# Nanobody substitutions at a ketosteroid isomerase interface

The target is ketosteroid isomerase: MIQMHQDLLAKAYAAFNTRNIDAALAVMHPDIEWANLMQGGHVHGHEAVRDYWTHQWSIINPHVEPKKFQLDETGQIAVDVHLVVRDLDGNVMEDRMVQHIYIIKDDLIQRMDIKES

The starting nanobody, numbered sequentially along its chain: EVQLVESGGGLVQPGGSLRLSCAASGFRIGVFDVIGWVRRAPGKGEELVAYIRPVLGGTDYADSVKGRFTISADISKNTAYLQMNSLRVEDTAVYYCAKLGKVNPDRVEHWGQGTLVTVSS

A model of the two together, with the target as the first chain:
Amino acid sequence: MIQMHQDLLAKAYAAFNTRNIDAALAVMHPDIEWANLMQGGHVHGHEAVRDYWTHQWSIINPHVEPKKFQLDETGQIAVDVHLVVRDLDGNVMEDRMVQHIYIIKDDLIQRMDIKES
Amino acid sequence: EVQLVESGGGLVQPGGSLRLSCAASGFRIGVFDVIGWVRRAPGKGEELVAYIRPVLGGTDYADSVKGRFTISADISKNTAYLQMNSLRVEDTAVYYCAKLGKVNPDRVEHWGQGTLVTVSS
């Protein structure tokens, strides 16, 4: 159960890092709600996620490496992520640990939130 | 440790101007960070006055200050600014710089020390 969800999330991170939008959407619920770190709130649905990531990658070059997966008391999955953001010339703009929070529905990612400090 | 240190407050007449500064230390302003200003007047609640996404460039303002206040940032100085023009008596408050939620900017993650702005004849 938790291992299958870890594999699901690992696929999403790998797809993001390789800019493979179709592979990422394949592990997302049609009702996906994904945190919008560029404007706030969430984007909703597969096309909105595609548009959001396509726009993000046109201005910055992020890399997200999952380091630790934890199931919480509410059934959500917390992921400790090493985030490195480069500009389009390759200069490092940000290098830090962050935490992503996921809700899985029907064995697909239904929601992603950022745990803010 | 995260610190936000405000400066530039003081006494000013109605119609005057002030520029507040917020120097961040203990962290570098990140790509997705949201920096804003929250004010507290005596006997009143908190009001989110303005915020900026310094790296990404987005800004927003409370209706009460639109057209009079301008928020900006200088990433190289790790500093945000609030230019306050056409000040009114009702702008009198302690102004706090704040690191705000990336997804929900209405949530304050870290408060500055505050600087007093008094608008009086």

All structures are computed rather than measured, and every binding outcome is a prediction drawn from a modeled interface.

## 1. R53G

The first candidate carries R53G in the binder's CDR2. The arginine lies against target M38 and Q39 and hydrogen bonds to their backbone. Predicted affinity falls sharply, and the starting design remains the running best. The glycine variant has no reliable placement on the target. Removing the side chain probably costs both the packing and the hydrogen bonds at this target loop.

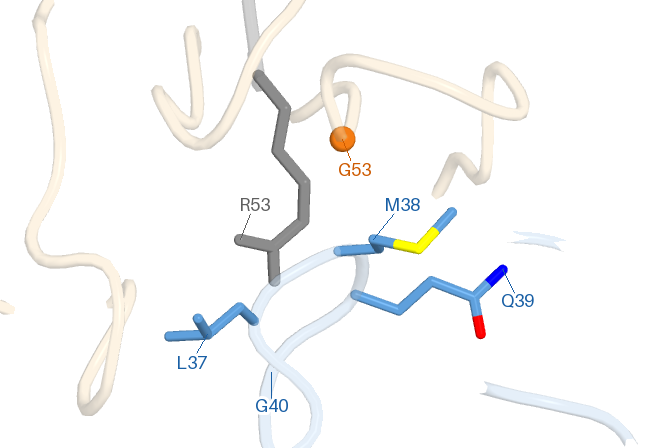
Binder substitution R53G, with the old side chain in gray, the new residue in orange and target L37, M38, Q39 and G40 in blue. The close-ups each come from a single predicted structure, whose polar contacts are dashed; only those that persist from model to model count as bonds in the text.

## 2. V31K

V31K changes a CDR1 valine that rests against target I60, V85 and M93 and makes a backbone hydrogen bond to target E94. The substitution is computed to be strongly unfavorable and is dropped. The model finds no convincing binding mode for it. A likely reason is that this hydrophobic patch suits a compact nonpolar side chain and offers little compensation for burying lysine's charge.

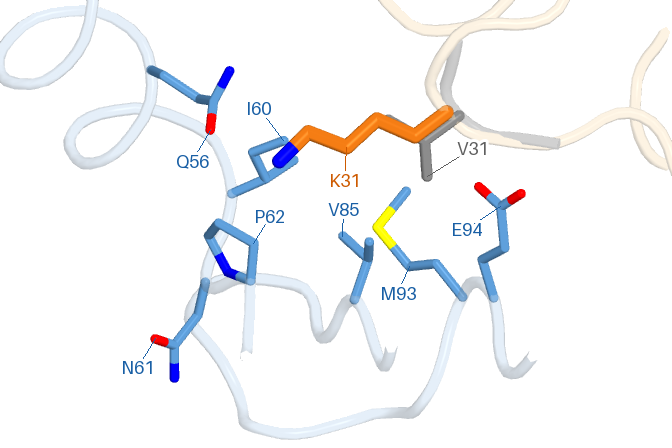
V31K laid onto the earlier design's pose, near target I60, V85, M93 and E94.

## 3. R53S

R53S puts a small polar residue in place of the arginine that bonds to the backbone of target M38 and Q39. It is predicted to weaken binding greatly, so R53 stays. The complex is too uncertain to assign new contacts. Serine can donate a hydrogen bond, but it is probably too short to reach the target loop.

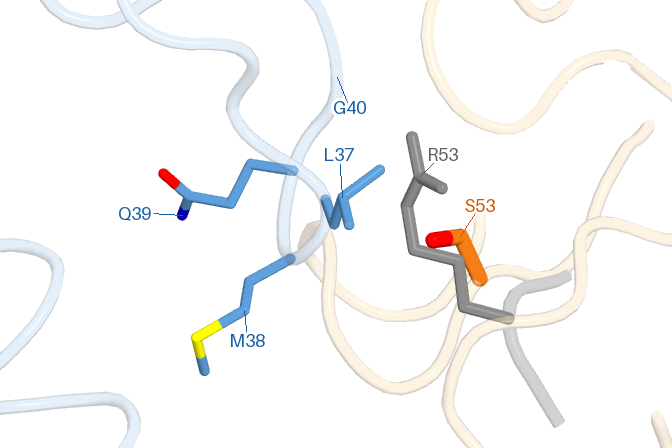
R53S superimposed on the earlier design's pose, beside target residues L37 to G40.

## 4. F32V

In CDR1, F32V replaces an aromatic ring that touches target L37 and I60. Predicted affinity falls steeply, and the running best keeps F32. No dependable pose emerges for this candidate. Since valine is also nonpolar, hydrophobicity alone seems insufficient here, and the ring's reach and broad face may be needed to span these target side chains.

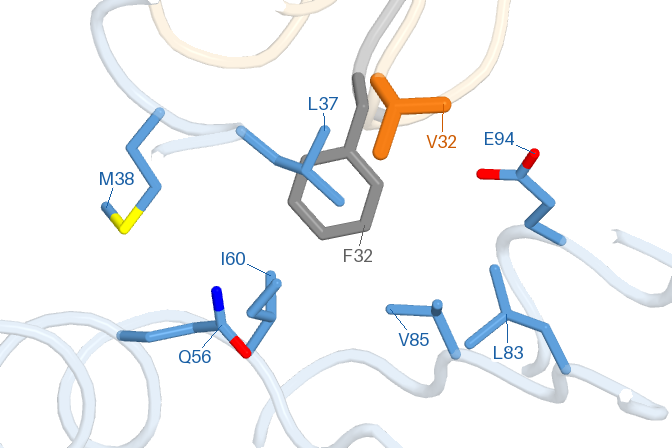
F32V laid onto the earlier design's pose, with target L37, M38, I60 and their neighbors.

## 5. R53L

R53L exchanges the arginine, which packs and hydrogen bonds at target M38 and Q39, for a branched hydrophobic residue. This is predicted to be severely deleterious and is not kept. The binder cannot be placed with confidence. Leucine could in principle pack against methionine, but its side chain cannot hydrogen bond, which suggests that nonpolar bulk is no substitute for arginine's polar tip.

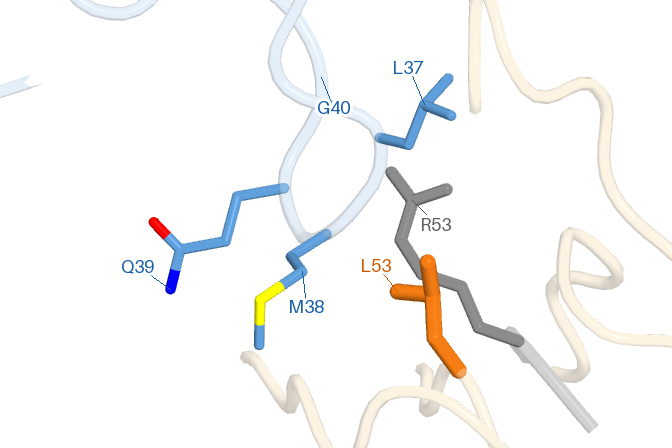
R53L beside target L37, M38, Q39 and G40.

## 6. E109N

E109N alters a CDR3 glutamate that sits against target E116, with the negative charges close together. The substitution is predicted to improve binding, and this candidate becomes the running best. N109 forms a hydrogen bond to E116. The gain plausibly comes from replacing a repulsive carboxylate with a neutral amide that can donate to the target's acid.

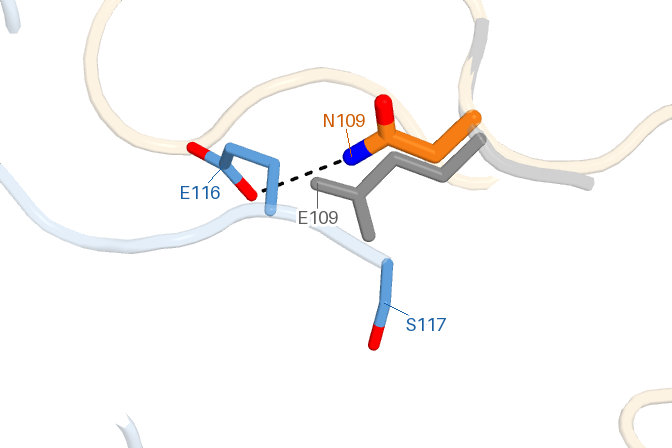
E109N with target E116 and S117.

## 7. V103L

On the E109N background, V103L lengthens a CDR3 side chain. The valine contacts target G41 and I114, and its backbone hydrogen bonds to the backbone of G41 and to target E116. Predicted affinity falls, so V103 is retained.

L103 preserves the bond to G41 but now lies against target A35, N36 and L37, without the I114 contact or the E116 bond. Binder K102 also picks up contact with L37. The longer side chain may fit less well near G41, and the new packing apparently does not repay what is lost.

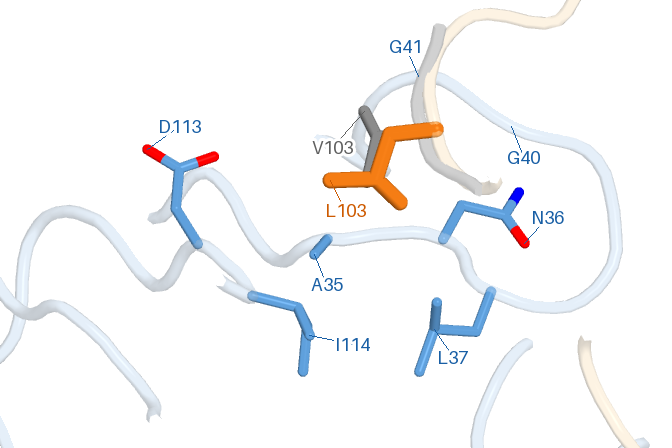
V103L among target A35, N36, L37, G41 and I114.

## 8. R53K

R53K swaps one basic residue for another where the binder's arginine touches target M38 and Q39 and bonds to their backbone. The change is predicted to impair binding and is set aside. K53 still touches M38 and bonds to the backbone of target L37, but the original hydrogen bonds and the Q39 packing are gone. A long cationic side chain seems enough to hold a pose, while arginine's broad guanidinium group probably engages more of the loop.

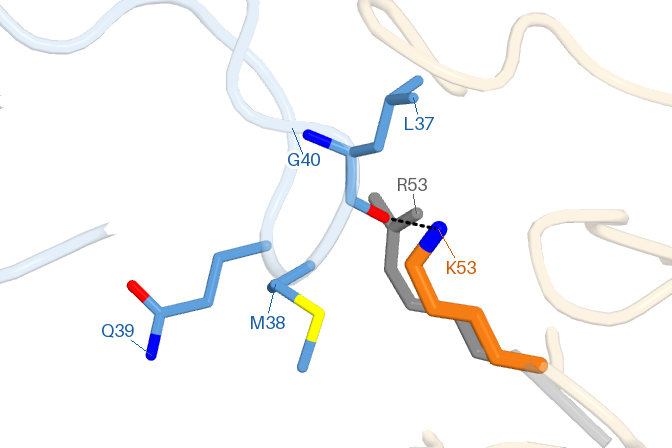
R53K next to target residues L37 to G40.

## 9. K102P

K102P replaces a CDR3 lysine that lies along target I114 and E116, makes a backbone hydrogen bond to E116 and sits near the like charge of target R96. It is computed to be highly unfavorable, leaving the running best unchanged. P102 touches target L37 and E116, but the hydrogen bond and the I114 contact disappear. Proline has no backbone NH to donate and restricts loop shape, and these costs likely outweigh any relief from repulsion by R96.

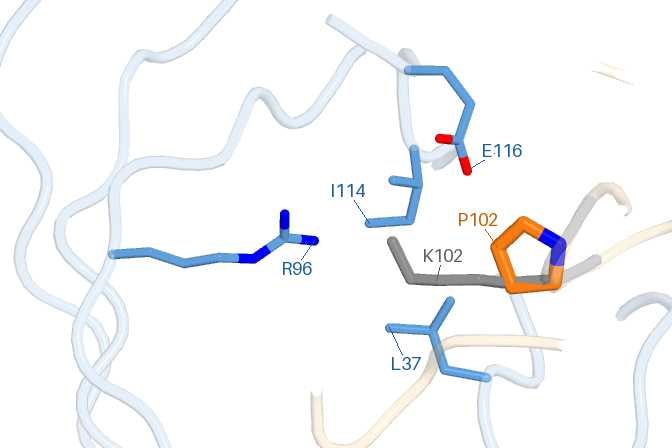
K102P with target L37, R96, I114 and E116.

## 10. N109Y

N109Y puts an aromatic residue where the binder's asparagine hydrogen bonds to target E116. Predicted affinity rises, and Y109 is carried forward in the new running best. The tyrosine lies against E116 and the target's terminal S117, without asparagine's hydrogen bond. That bond therefore looks dispensable. Both replacements for the original glutamate remove its negative charge, and tyrosine may do better because it offers more contact surface.

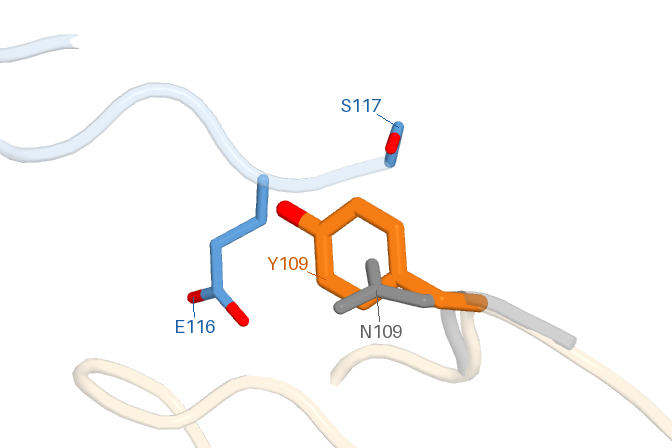
N109Y alongside target E116 and S117.

## 11. K102R

K102R changes the binder lysine that contacts target I114 and E116, bonds to E116 through its backbone and lies near target R96. The substitution is predicted to be about neutral, and the running best keeps K102.

R102 retains the I114 contact and the backbone bond, and forms a salt bridge with E116 while remaining close to R96. Elsewhere, binder K99 gains a hydrogen bond to the backbone of target S117 as binder H110 loses its own. The salt bridge brings no clear net gain, perhaps because desolvating the charges offsets their attraction.

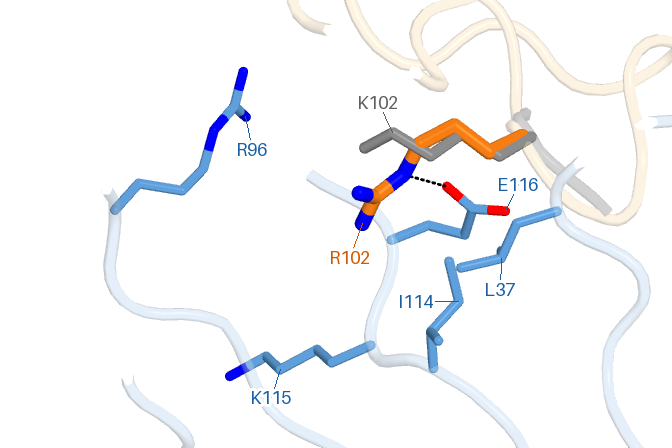
K102R near target L37, R96, I114, K115 and E116.

## 12. V103Y

V103Y introduces a ring in place of the valine that touches target G41 and I114 and pairs backbone to backbone with G41. This is predicted to impair binding severely, and the valine stays. The model yields no trustworthy arrangement of the complex. Together with V103L, the result suggests that space is limited where the two backbones meet, with the bulkier residue paying the greater penalty.

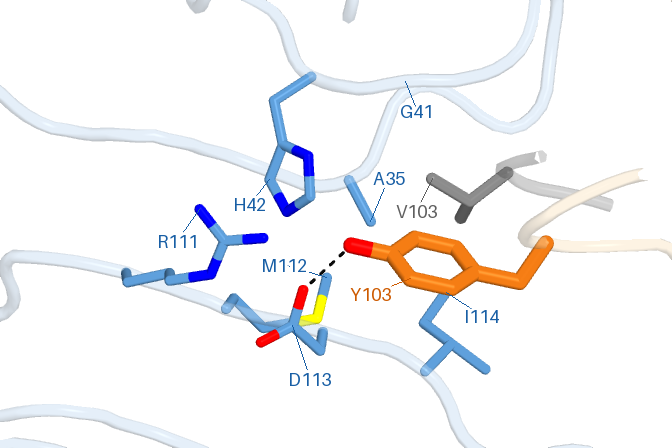
V103Y with target A35, G41, H42, I114 and nearby residues.

## 13. H110I

H110I replaces a CDR3 histidine that hydrogen bonds to the backbone of target S117. Predicted affinity is essentially unchanged, and the substitution is not adopted. I110 makes no persistent contact with the target. The histidine's bond thus appears to contribute little, possibly because a chain end tends to be mobile and exposed to water.

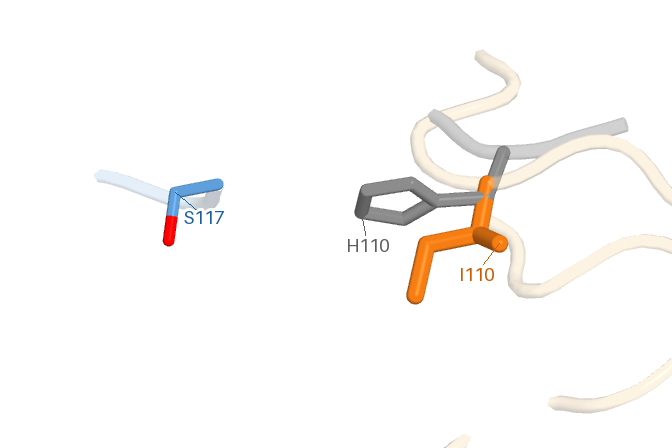
H110I and target S117.

## 14. R53K

This candidate combines R53K with the Y109 background, in which the arginine bonds to the backbone of target L37, M38 and Q39 and rests against M38 and Q39. The substitution is predicted to weaken binding, so R53 remains. K53 keeps the packing and the bond to L37 but loses the bonds to M38 and Q39. Because charge and packing survive, the result points to arginine's wider hydrogen bonding as its likely advantage.

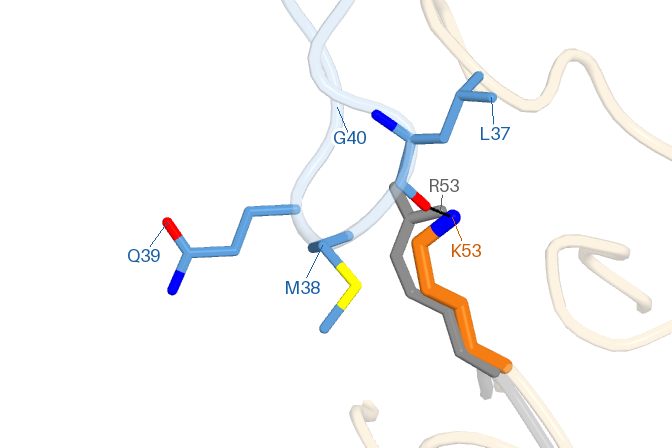
R53K with target L37, M38, Q39 and G40.

## 15. L56W

L56W enlarges a CDR2 residue whose leucine side chain leans on target M38. The candidate is computed to be very unfavorable and is discarded. Its pose is too uncertain to show what the tryptophan touches. The rigid indole may be too large for the space beside M38, although no modeled contact confirms a clash.

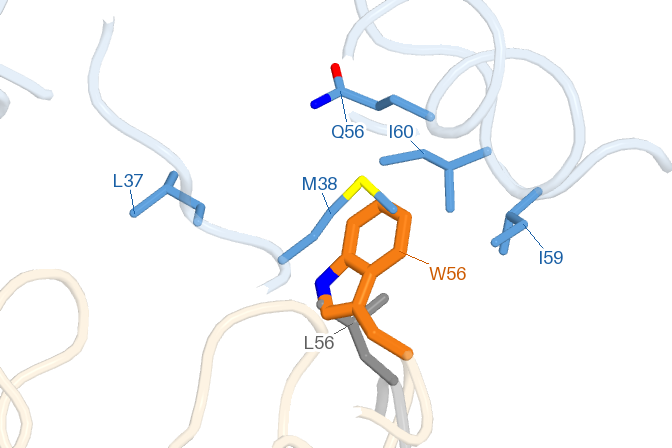
L56W among target L37, M38, Q56, I59 and I60.

## 16. V55M

V55M extends a CDR2 residue that only grazes target M93. Predicted binding stays about level, and the running best retains V55. M55 makes fuller contact with M93, while binder R53 loses its hydrogen bond to the backbone of target L37. These changes may cancel, or each may simply matter little.

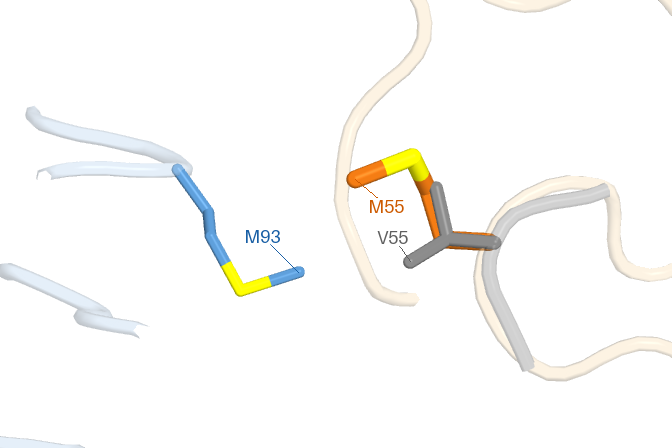
V55M beside target M93.

## The best design and what the target favors

The overall best is candidate 10, which differs from the start only by E109Y, reached by way of asparagine. Its predicted binding is far better than that of the starting design, and its interface is modeled with confidence.

Its sequence is: EVQLVESGGGLVQPGGSLRLSCAASGFRIGVFDVIGWVRRAPGKGEELVAYIRPVLGGTDYADSVKGRFTISADISKNTAYLQMNSLRVEDTAVYYCAKLGKVNPDRVYHWGQGTLVTVSS

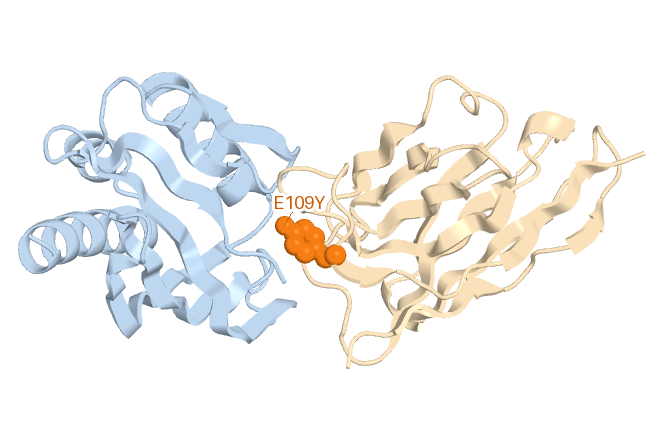
The whole final complex, with the target in pale blue, the binder in pale orange and the E109Y side chain as orange spheres.

The predictions favor hydrophobic side chains of matched size in the binder's CDR1 and CDR2: V31 against target I60, V85 and M93, aromatic F32 against target L37 and I60, and L56 against target M38. Lysine at 31, valine at 32 and tryptophan at 56 each carry a large predicted penalty, though each is the only alternative tried at its position. At binder position 53 the predictions favor arginine, which can hydrogen bond along the target backbone from L37 to Q39. Lysine is a partial substitute at best, and glycine, serine and leucine fare far worse than arginine.

In CDR3, the predictions favor a compact valine at 103, where the binder's backbone pairs with target G41, and a residue at 102 that keeps its backbone NH available to target E116, with lysine and arginine about equal. Position 109 does better uncharged, and best among the residues tried as a tyrosine lying against target E116 and S117. Binder positions 55 and 110 tolerate the substitutions tried without predicted gain. The choices to avoid in CDR3 are proline at 102, added bulk at 103 and a negative charge at 109 facing target E116.